Nanobody substitutions against a Burkholderiales peptidoglycan-binding protein

The site on this peptidoglycan-binding protein from Burkholderiales is a mostly helical surface where acidic and basic side chains lie among aromatic and aliphatic ones. A binder has to cover the nonpolar parts without leaving a buried charge or polar group short of a partner. The binder here is a 114-residue nanobody, and its starting design has no reliable predicted pose. Every structure and binding effect below comes from calculation, and none from measurement.

Target sequence: MATQKTGFQKWQDGISKAARDAKWDSWDCEIRSAVNEFNRHLADTPGYTELDWRLVKAMVWTETGAEHREWARKPMQIGVAGDPGLAALLSGNEGGDLILPSTWKKRLTSGSARTIPNHNIRAGIGYLLMRMANFEYRHVADSEPEHGGRAFHRQRRSQRVIAGWRRFSTDTIAKRYNGGGDPNYASKLDFALEVMRGRVEAVCEQ

Starting nanobody: QVQLVESGGGLVQVGGSLRLSCVVSGSNFRLSTVGWYRQAPGKRREMVADIYPGDVTEYAGSVKGRFTISRDNAKKTSYLQMNNVKPEDTGVYYCRLAYYDEYWGQGTQVTVSS

Predicted starting complex, target first:
């Protein structure tokens, strides 16, 4: 006997209805393009396995959902009030400078990620991958500053490198991306992925 | 190649109305953020209005209730309806389109006279 639904069960009902609504696929090509860019950029880093674009789509469904006001502006919700993730990504202090493709390091700003959906998607993926990477600090030889500064002899510098990757599982993403704010996050991702298995993929223009 | 062509600028009396248009070619207009910005002499370029996919809009406080941004995806055209204009609305108005990269038109002059 179904007497009363939990908040999670109500969310599942919404996602199940969404399976028949093409609005929920409206970012597919942009997500696939963005994931391909990151996969190419990171392919030669130690232990990298490709990020599946459907996993990012499940995150977009979980974070925002196509009926939410912010679907059209912030599909991955990065940069919303009270969320420090965008600042962390762009700071250079947490490895975002290694994660972002060169073209996106130049393009992404705090303002652009909040107002341009393609930038929000890439900022969200960048933040995810920054949290999934294992960083190490390695000593490098003394070097000259790149743009005309004087060499500082005898100063050793350490350089952050990507040394490995956490597995891209729904449980790990829930811990690293959501940070425990939603105890159902991993289950939501799993459910969204199952709903997506029945959908035909759009052909994306090159 | 993405091109943005503004039109509709000119001289308008205080309290009057003017409609700016921006025709876009060469981009995914429907999924772009489209906006209008303005620059008065000696001032920085400032946002006036943005319209996002799904026709979600945002306005600068100084124009809220007086200006309306809209778009026609079939014509790849953005509009800024300017009503009850004030002297401080004088400036060059730029159309902005952003899908991957940011693109700007050459601007159209709006001059509000008393």
């Amino acid at each position: 006997m179904a007497t009363q639904k939990t908040g999670f069960q109500k969310w599942q009902d919404g996602i199940s209805k969404a399976a028949r609504d093409a609005k929920w696929d409206s970012w597919d090509c942009e997500i696939r393009s963005a994931v391909n860019e990151f996969n190419r950029h990171l392919a030669d880093t130690p232990g990298y396995t490709e990020l599946d674009w459907r996993l990012v789509k499940a995150m977009v469904w979980t974070e925002t959902g196509a009926e939410h006001r912010e679907w059209a502006r912030k599909p991955m919700q990065i940069g919303v009030a009270g969320d420090p993730g965008l600042a962390a990504l762009l700071s250079g202090n947490e490895g975002g400078d290694l994660i972002l493709p060169s073209t996106w390091k130049k393009r992404l700003t705090s303002g652009s990620a909040r107002t341009i959906p393609n930038h929000n998607i890439r900022a969200g993926i960048g933040y995810l991958l920054m949290r999934m990477a294992n960083f190490e600090y390695r000593h490098v030889a003394d070097s000259e500053p790149e743009h005309g500064g004087r060499a500082f002899h005898r100063q050793r510098r350490s350089q952050r490198v990507i040394a490995g990757w956490r597995r891209f599982s729904t449980d790990t993403i829930a811990k690293r991306y959501n940070g425990g704010g939603d105890p159902n996050y991993a289950s939501k991702l799993d459910f969204a992925l199952e709903v997506m298995r029945g959908r035909v993929e759009a052909v994306c223009e090159q | 190649q993405v091109q943005l062509v503004e039109s509709g600028g000119g001289l308008v009396q205080v309290g009057g109305s003017l409609r700016l248009s921006c025709v876009v070619s060469g981009s995914n207009f429907r999924l772009s953020t489209v906006g209008w910005y303005r620059q008065a002499p000696g001032k920085r370029r400032e946002m006036v209005a943005d319209i996002y996919p799904g026709d979600v809009t945002e306005y600068a406080g100084s124009v809220k209730g007086r200006f309306t941004i809209s778009r026609d995806n079939a014509k790849k055209t953005s509009y800024l309806q300017m009503n009850n204009v004030k002297p401080e609305d004088t400036g060059v108005y730029y159309c902005r389109l952003a899908y991957y990269d940011e693109y700007w038109g050459q601007g159209t002059q709006v001059t509000v006279s008393s």

Residues are numbered sequentially along each chain, without an antibody numbering scheme. Substitutions are always in the nanobody, and each round is compared with the working design, the best one up to that point.

Round 1. Glutamate 58 to arginine in CDR2 is paired with alanine 98 to glycine in CDR3, and the predicted effect is negative. One reverses a charge and the other loosens the backbone, but neither design has a trustworthy pose, so contacts cannot explain the result.

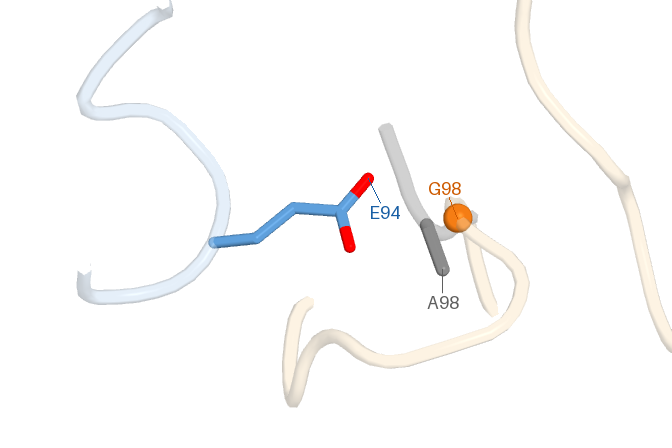
Alanine 98 to glycine near target Glu94, with the old binder laid onto the new pose; in close-ups the old side chain is gray, the new one orange and target residues blue. Dashes in these pictures mark polar contacts in a single prediction; the text counts only contacts that most of the models share.

Round 2. With tyrosine 52 to tryptophan in CDR2 and arginine 96 to glutamine in CDR3, computed binding goes down. A larger ring and one less positive charge leave the pose unresolved, and their effects cannot be separated.

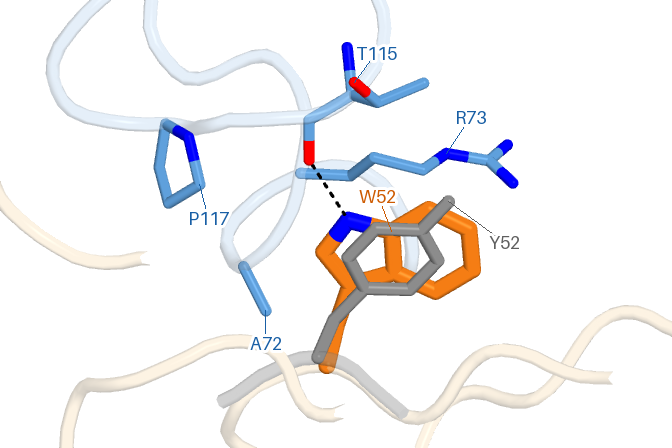
Tyrosine 52 to tryptophan, with target Ala72, Arg73, Thr115 and Pro117.

Round 3. Asparagine 28 to glutamate in CDR1, together with tyrosine 100 to glycine in CDR3, comes out behind in the prediction. The pair adds an acid and removes a ring, again with no dependable interface to interpret. The starting sequence remains the working design.

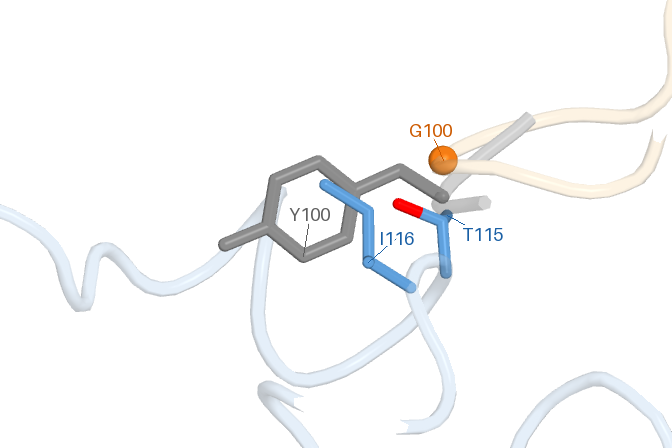
Tyrosine 100 to glycine near target Thr115 and Ile116, with the old binder laid onto the new pose.

Round 4. Proline 53 to isoleucine in CDR2 has a positive predicted effect. A credible pose appears, with Ile53 against target Ser26 and Trp27. The branched hydrocarbon suits a tryptophan neighbour, and releasing the proline's backbone constraint may also let the loop settle. Ile53 enters the working design.

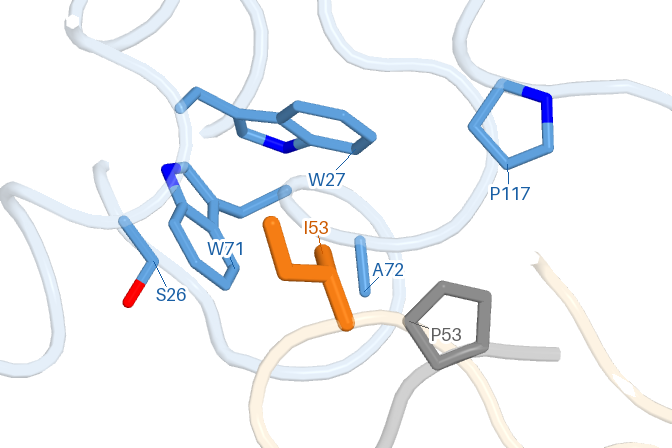
Proline 53 to isoleucine, with target Ser26, Trp27, Trp71, Ala72 and Pro117.

Round 5. CDR3 takes tyrosine 99 to tryptophan and aspartate 101 to arginine, and computed binding goes down sharply. In the working design, Tyr99 hydrogen-bonds to target Glu30 and rests against it and Asn118, while Asp101 forms a salt bridge with target Arg107. The variant has no reliable pose. Facing one arginine with another is a plausible cause, though the bulkier tryptophan could contribute.

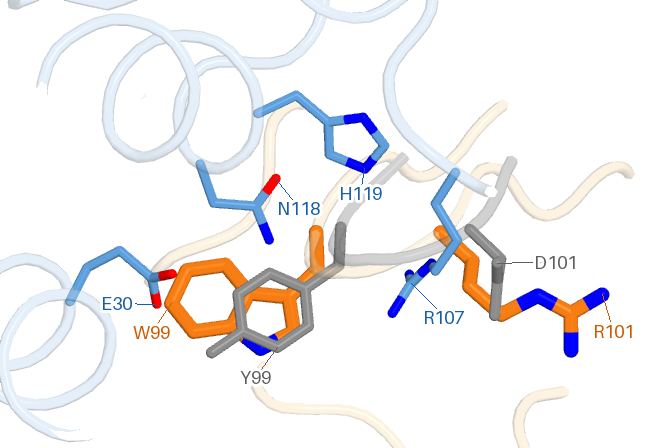
Tyrosine 99 to tryptophan and aspartate 101 to arginine, with target Glu30, Arg107, Asn118 and His119.

Round 6. Glutamate 58 to tyrosine in CDR2 comes out ahead in the prediction. The glutamate lies against target Arg73 and forms a salt bridge with it. The tyrosine gives up that bridge, but packs against both Arg69 and Arg73 and hydrogen-bonds to Glu70. A neutral ring with a hydroxyl seems better matched to this patch of mixed charge, and it is kept.

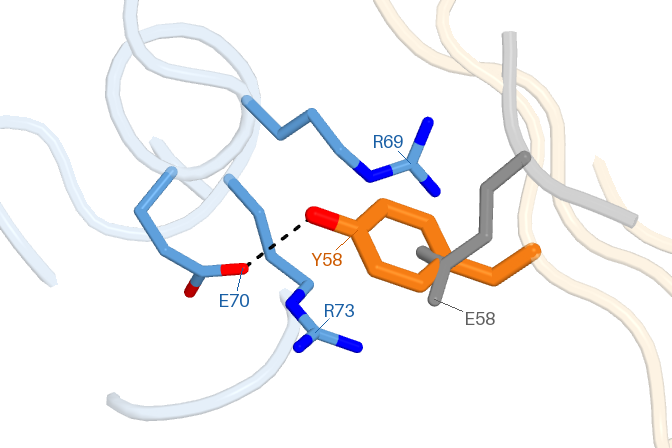
Glutamate 58 to tyrosine, with target Arg69, Glu70 and Arg73.

Round 7. For tyrosine 52 to leucine in CDR2, the predicted effect is negative. Both side chains touch target Ala72, Arg73 and Pro117, but only tyrosine hydrogen-bonds to the backbone of Thr115. Losing that bond, or the flat ring that positions it, probably accounts for the drop.

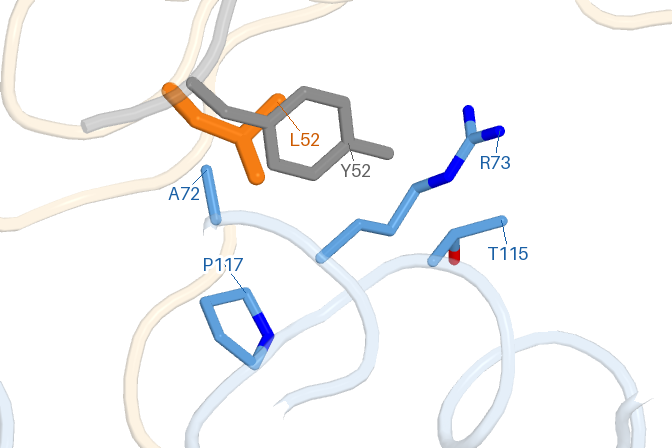
Tyrosine 52 to leucine, with target Ala72, Arg73, Thr115 and Pro117.

Round 8. Tyrosine 52 to phenylalanine in CDR2 and tyrosine 100 to phenylalanine in CDR3 together come out far behind in the prediction. Only hydroxyl groups are removed, yet the pose becomes uncertain. Phe52 cannot make the side-chain bond to target Thr115. Tyr100 sits against target Trp104 and Asn118 and bonds to His119 through its backbone, all of which phenylalanine could in principle do. That casts suspicion on position 52 without isolating it.

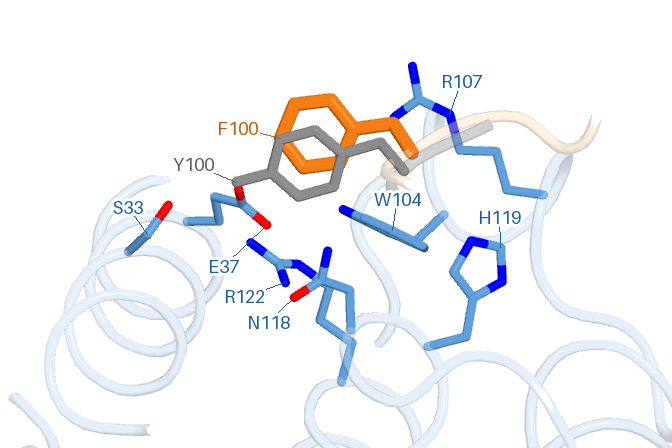
Tyrosine 100 to phenylalanine, with target Ser33, Glu37, Trp104, Arg107, Asn118, His119 and Arg122.

Round 9. When CDR3 receives tyrosine 99 to valine and tyrosine 100 to asparagine, computed binding goes down steeply. The old rings cover target Glu30, Trp104 and Asn118, and without them no convincing pose remains. The shorter side chains probably cannot span this surface, although the share of each is unknown.

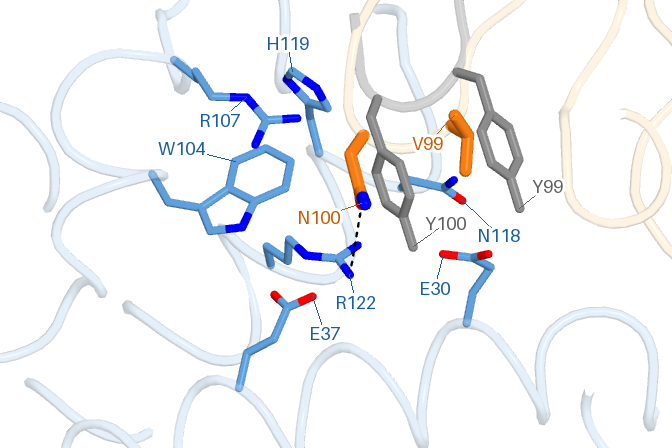
Tyrosine 99 to valine and tyrosine 100 to asparagine, with target Glu30, Glu37, Trp104, Arg107, Asn118, His119 and Arg122.

Round 10. Tyrosine 52 to proline in CDR2 comes out behind in the prediction. Like leucine, proline keeps contact with target Ala72, Arg73 and Pro117 and loses the bond to the Thr115 backbone. Nonpolar contact alone appears insufficient here, so Tyr52 stays.

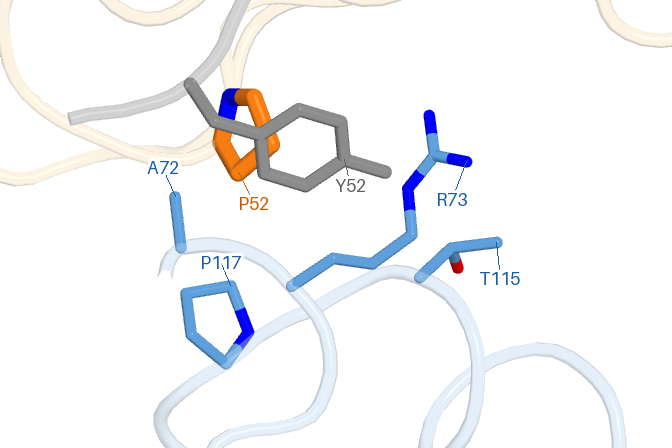
Tyrosine 52 to proline, with target Ala72, Arg73, Thr115 and Pro117.

Round 11. Leucine 31 to glutamine in CDR1 accompanies glycine 54 to phenylalanine in CDR2, and the predicted effect is strongly positive. Leu31 only grazes target Ser26 and Glu30, and Gln31 makes no persistent contact in this model. Where Gly54 has no lasting partner, Phe54 lies against target Lys23, Ser26 and Trp71. A ring suits both the tryptophan and the lysine's hydrocarbon stem, though this round cannot divide the credit. Both substitutions join the working design.

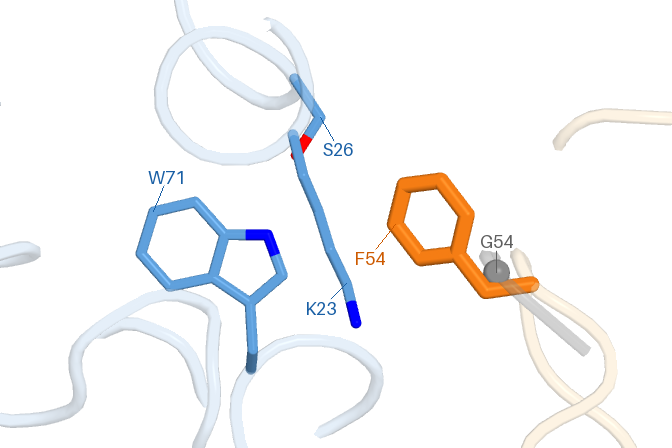
Glycine 54 to phenylalanine, with target Lys23, Ser26 and Trp71.

Round 12. With phenylalanine 54 to serine in CDR2, computed binding goes down by a large margin. The small polar side chain cannot replace the ring against target Lys23, Ser26 and Trp71, and the pose is no longer reliable. Gln31 is still present, so Phe54 itself matters in this design. Since the earlier glycine did allow a pose, lost packing may not be the whole explanation.

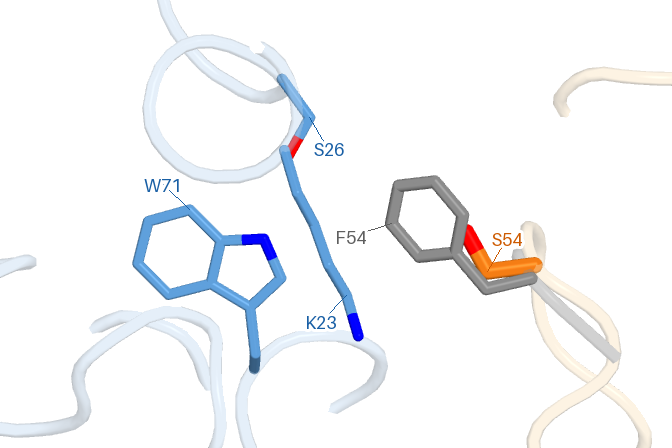
Phenylalanine 54 to serine, with the variant laid onto the earlier design's pose beside target Lys23, Ser26 and Trp71.

Round 13. Tyrosine 100 to alanine in CDR3 has a strongly negative predicted effect. By now Tyr100 hydrogen-bonds to target Glu30 and packs against Glu30, Trp104 and Asn118. Alanine loses all of this, while keeping the backbone bond to His119 and adding one to Arg107. Binder Tyr58 also loses a hydrogen bond to the backbone of target Arg69. Backbone bonds apparently cannot make up for the missing phenol.

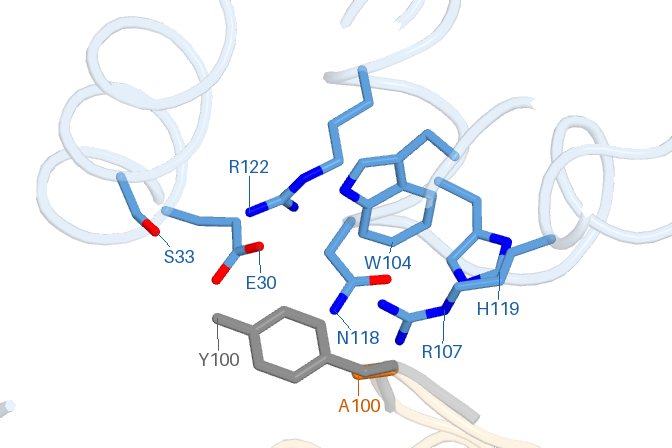
Tyrosine 100 to alanine, with target Glu30, Ser33, Trp104, Arg107, Asn118, His119 and Arg122.

Round 14. Threonine 33 to valine in CDR1, combined with tyrosine 99 to phenylalanine in CDR3, comes out ahead in the prediction. Thr33 only brushes target Thr115, Ile116 and Pro117, whereas Val33, similar in shape but nonpolar, packs against Ile116 and Pro117. Phe99 gives up the hydrogen bond to target Glu30 and the packing on Asn118, but rests on Glu30 and keeps its backbone bond to Asn118. Its hydroxyl may be dispensable because binder Tyr100 also bonds to Glu30. The gain belongs to the pair, and both are carried forward.

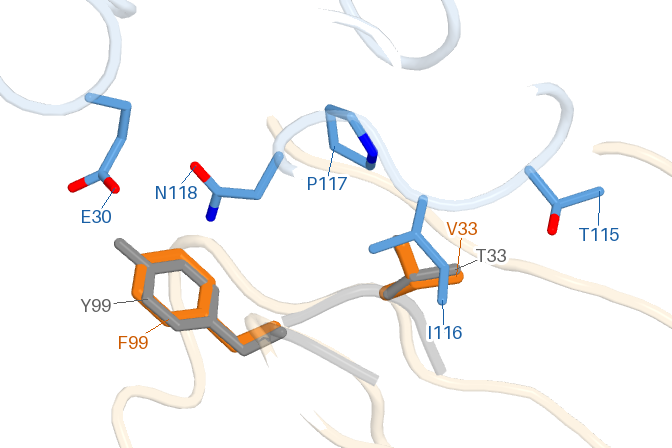
Threonine 33 to valine and tyrosine 99 to phenylalanine, with target Glu30, Thr115, Ile116, Pro117 and Asn118.

Round 15. For tyrosine 58 to glutamate in CDR2, computed binding goes down. The glutamate forms salt bridges with target Arg69 and Arg73, but it replaces the hydrogen bond to Glu70 with a close approach of like charges and packs only against Arg73. Binder Tyr52 also loses its packing on target Thr115. As in round 6, the ring seems worth more than the ion pairing.

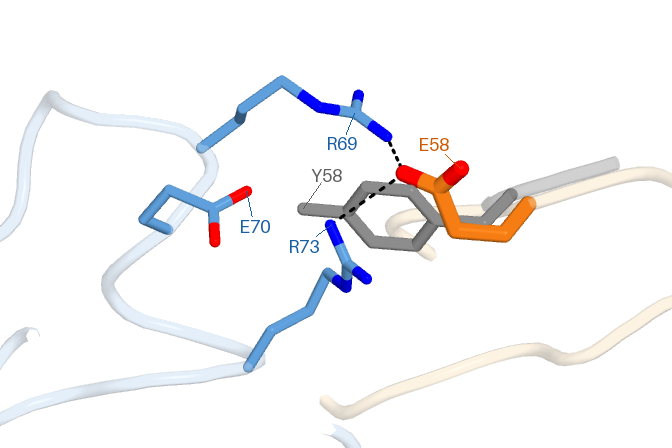
Tyrosine 58 to glutamate, with target Arg69, Glu70 and Arg73.

Round 16. The predicted effect of threonine 57 to phenylalanine in CDR2 is negative. Either residue bonds to target Arg69 through its backbone, and the new ring finds no partner. Binder Tyr100 even gains contact with target Arg122, so the contacts do not explain the decline. Thr57 is retained.

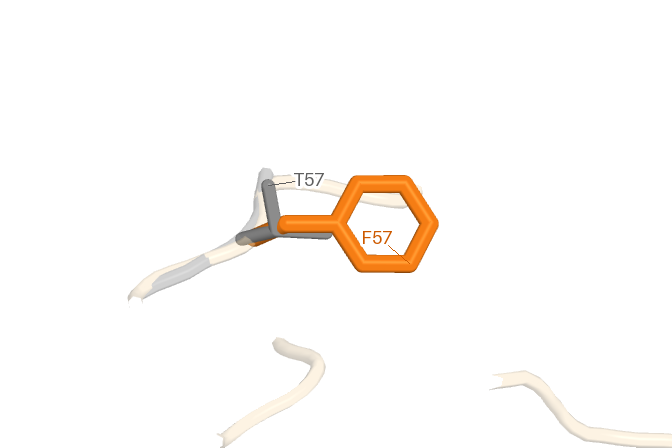
Threonine 57 to phenylalanine, with no target residue near enough to be drawn.

Round 17. Valine 56 to tryptophan in CDR2 and glutamate 102 to methionine in CDR3 leave computed binding about level. Met102 reaches target Ile116, where the glutamate has no stable contact. Trp56 keeps the valine's contact with target Arg69 but not with Ala72, and binder Phe54 loses touch with target Ser26. Gains and losses may cancel, and the working design is unchanged.

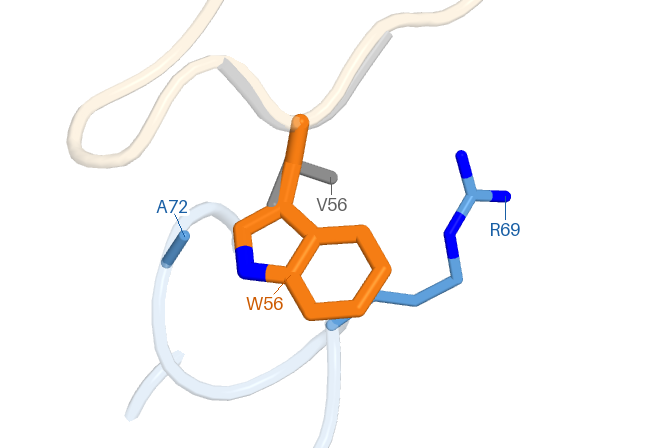
Valine 56 to tryptophan, with target Arg69 and Ala72.

The best design overall is the one from round 14, carrying Gln31, Val33, Ile53, Phe54, Tyr58 and Phe99. It comes out far ahead of the start in the prediction, and its interface is modelled with confidence. In this model, Gln31 hydrogen-bonds to the backbone of target Ser26, and Ile53 lies against target Ala72.

Final nanobody: QVQLVESGGGLVQVGGSLRLSCVVSGSNFRQSVVGWYRQAPGKRREMVADIYIFDVTYYAGSVKGRFTISRDNAKKTSYLQMNNVKPEDTGVYYCRLAFYDEYWGQGTQVTVSS

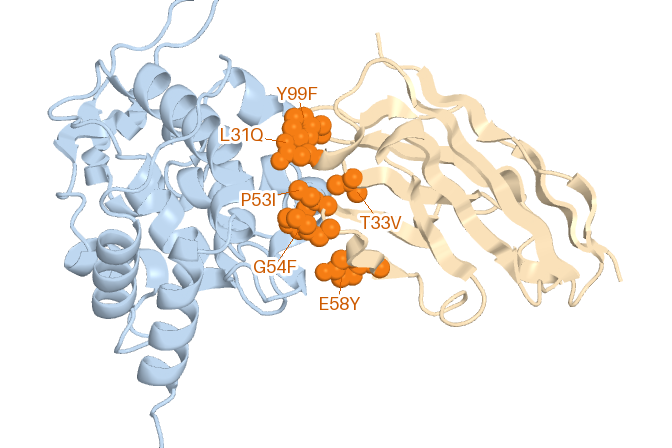
The whole final complex, with the target pale blue, the binder pale orange and side chains that differ from the start as orange spheres.

Against this target, the predictions favor an interface carried by aromatic residues in CDR2 and CDR3. They favor phenylalanine at binder position 54, against target Lys23 and Trp71, and tyrosine wherever a ring can both pack and hydrogen-bond: at 52 to the Thr115 backbone, at 58 to Glu70 between the arginines, and at 100 to Glu30 beside Trp104. Isoleucine is preferred to proline at 53. With evidence only from paired substitutions, they also support valine at 33 against target Ile116 and Pro117, phenylalanine at 99, and an acid at 101 facing target Arg107.

The predictions argue against trading the rings at 52, 54 or 100 for small or aliphatic side chains, against an acid at 58 beside target Glu70, and probably against a positive charge at 101. Extra bulk brings no predicted benefit in the variants tried at 56 and 57, so a ring is favored where the target offers it a surface to lie on.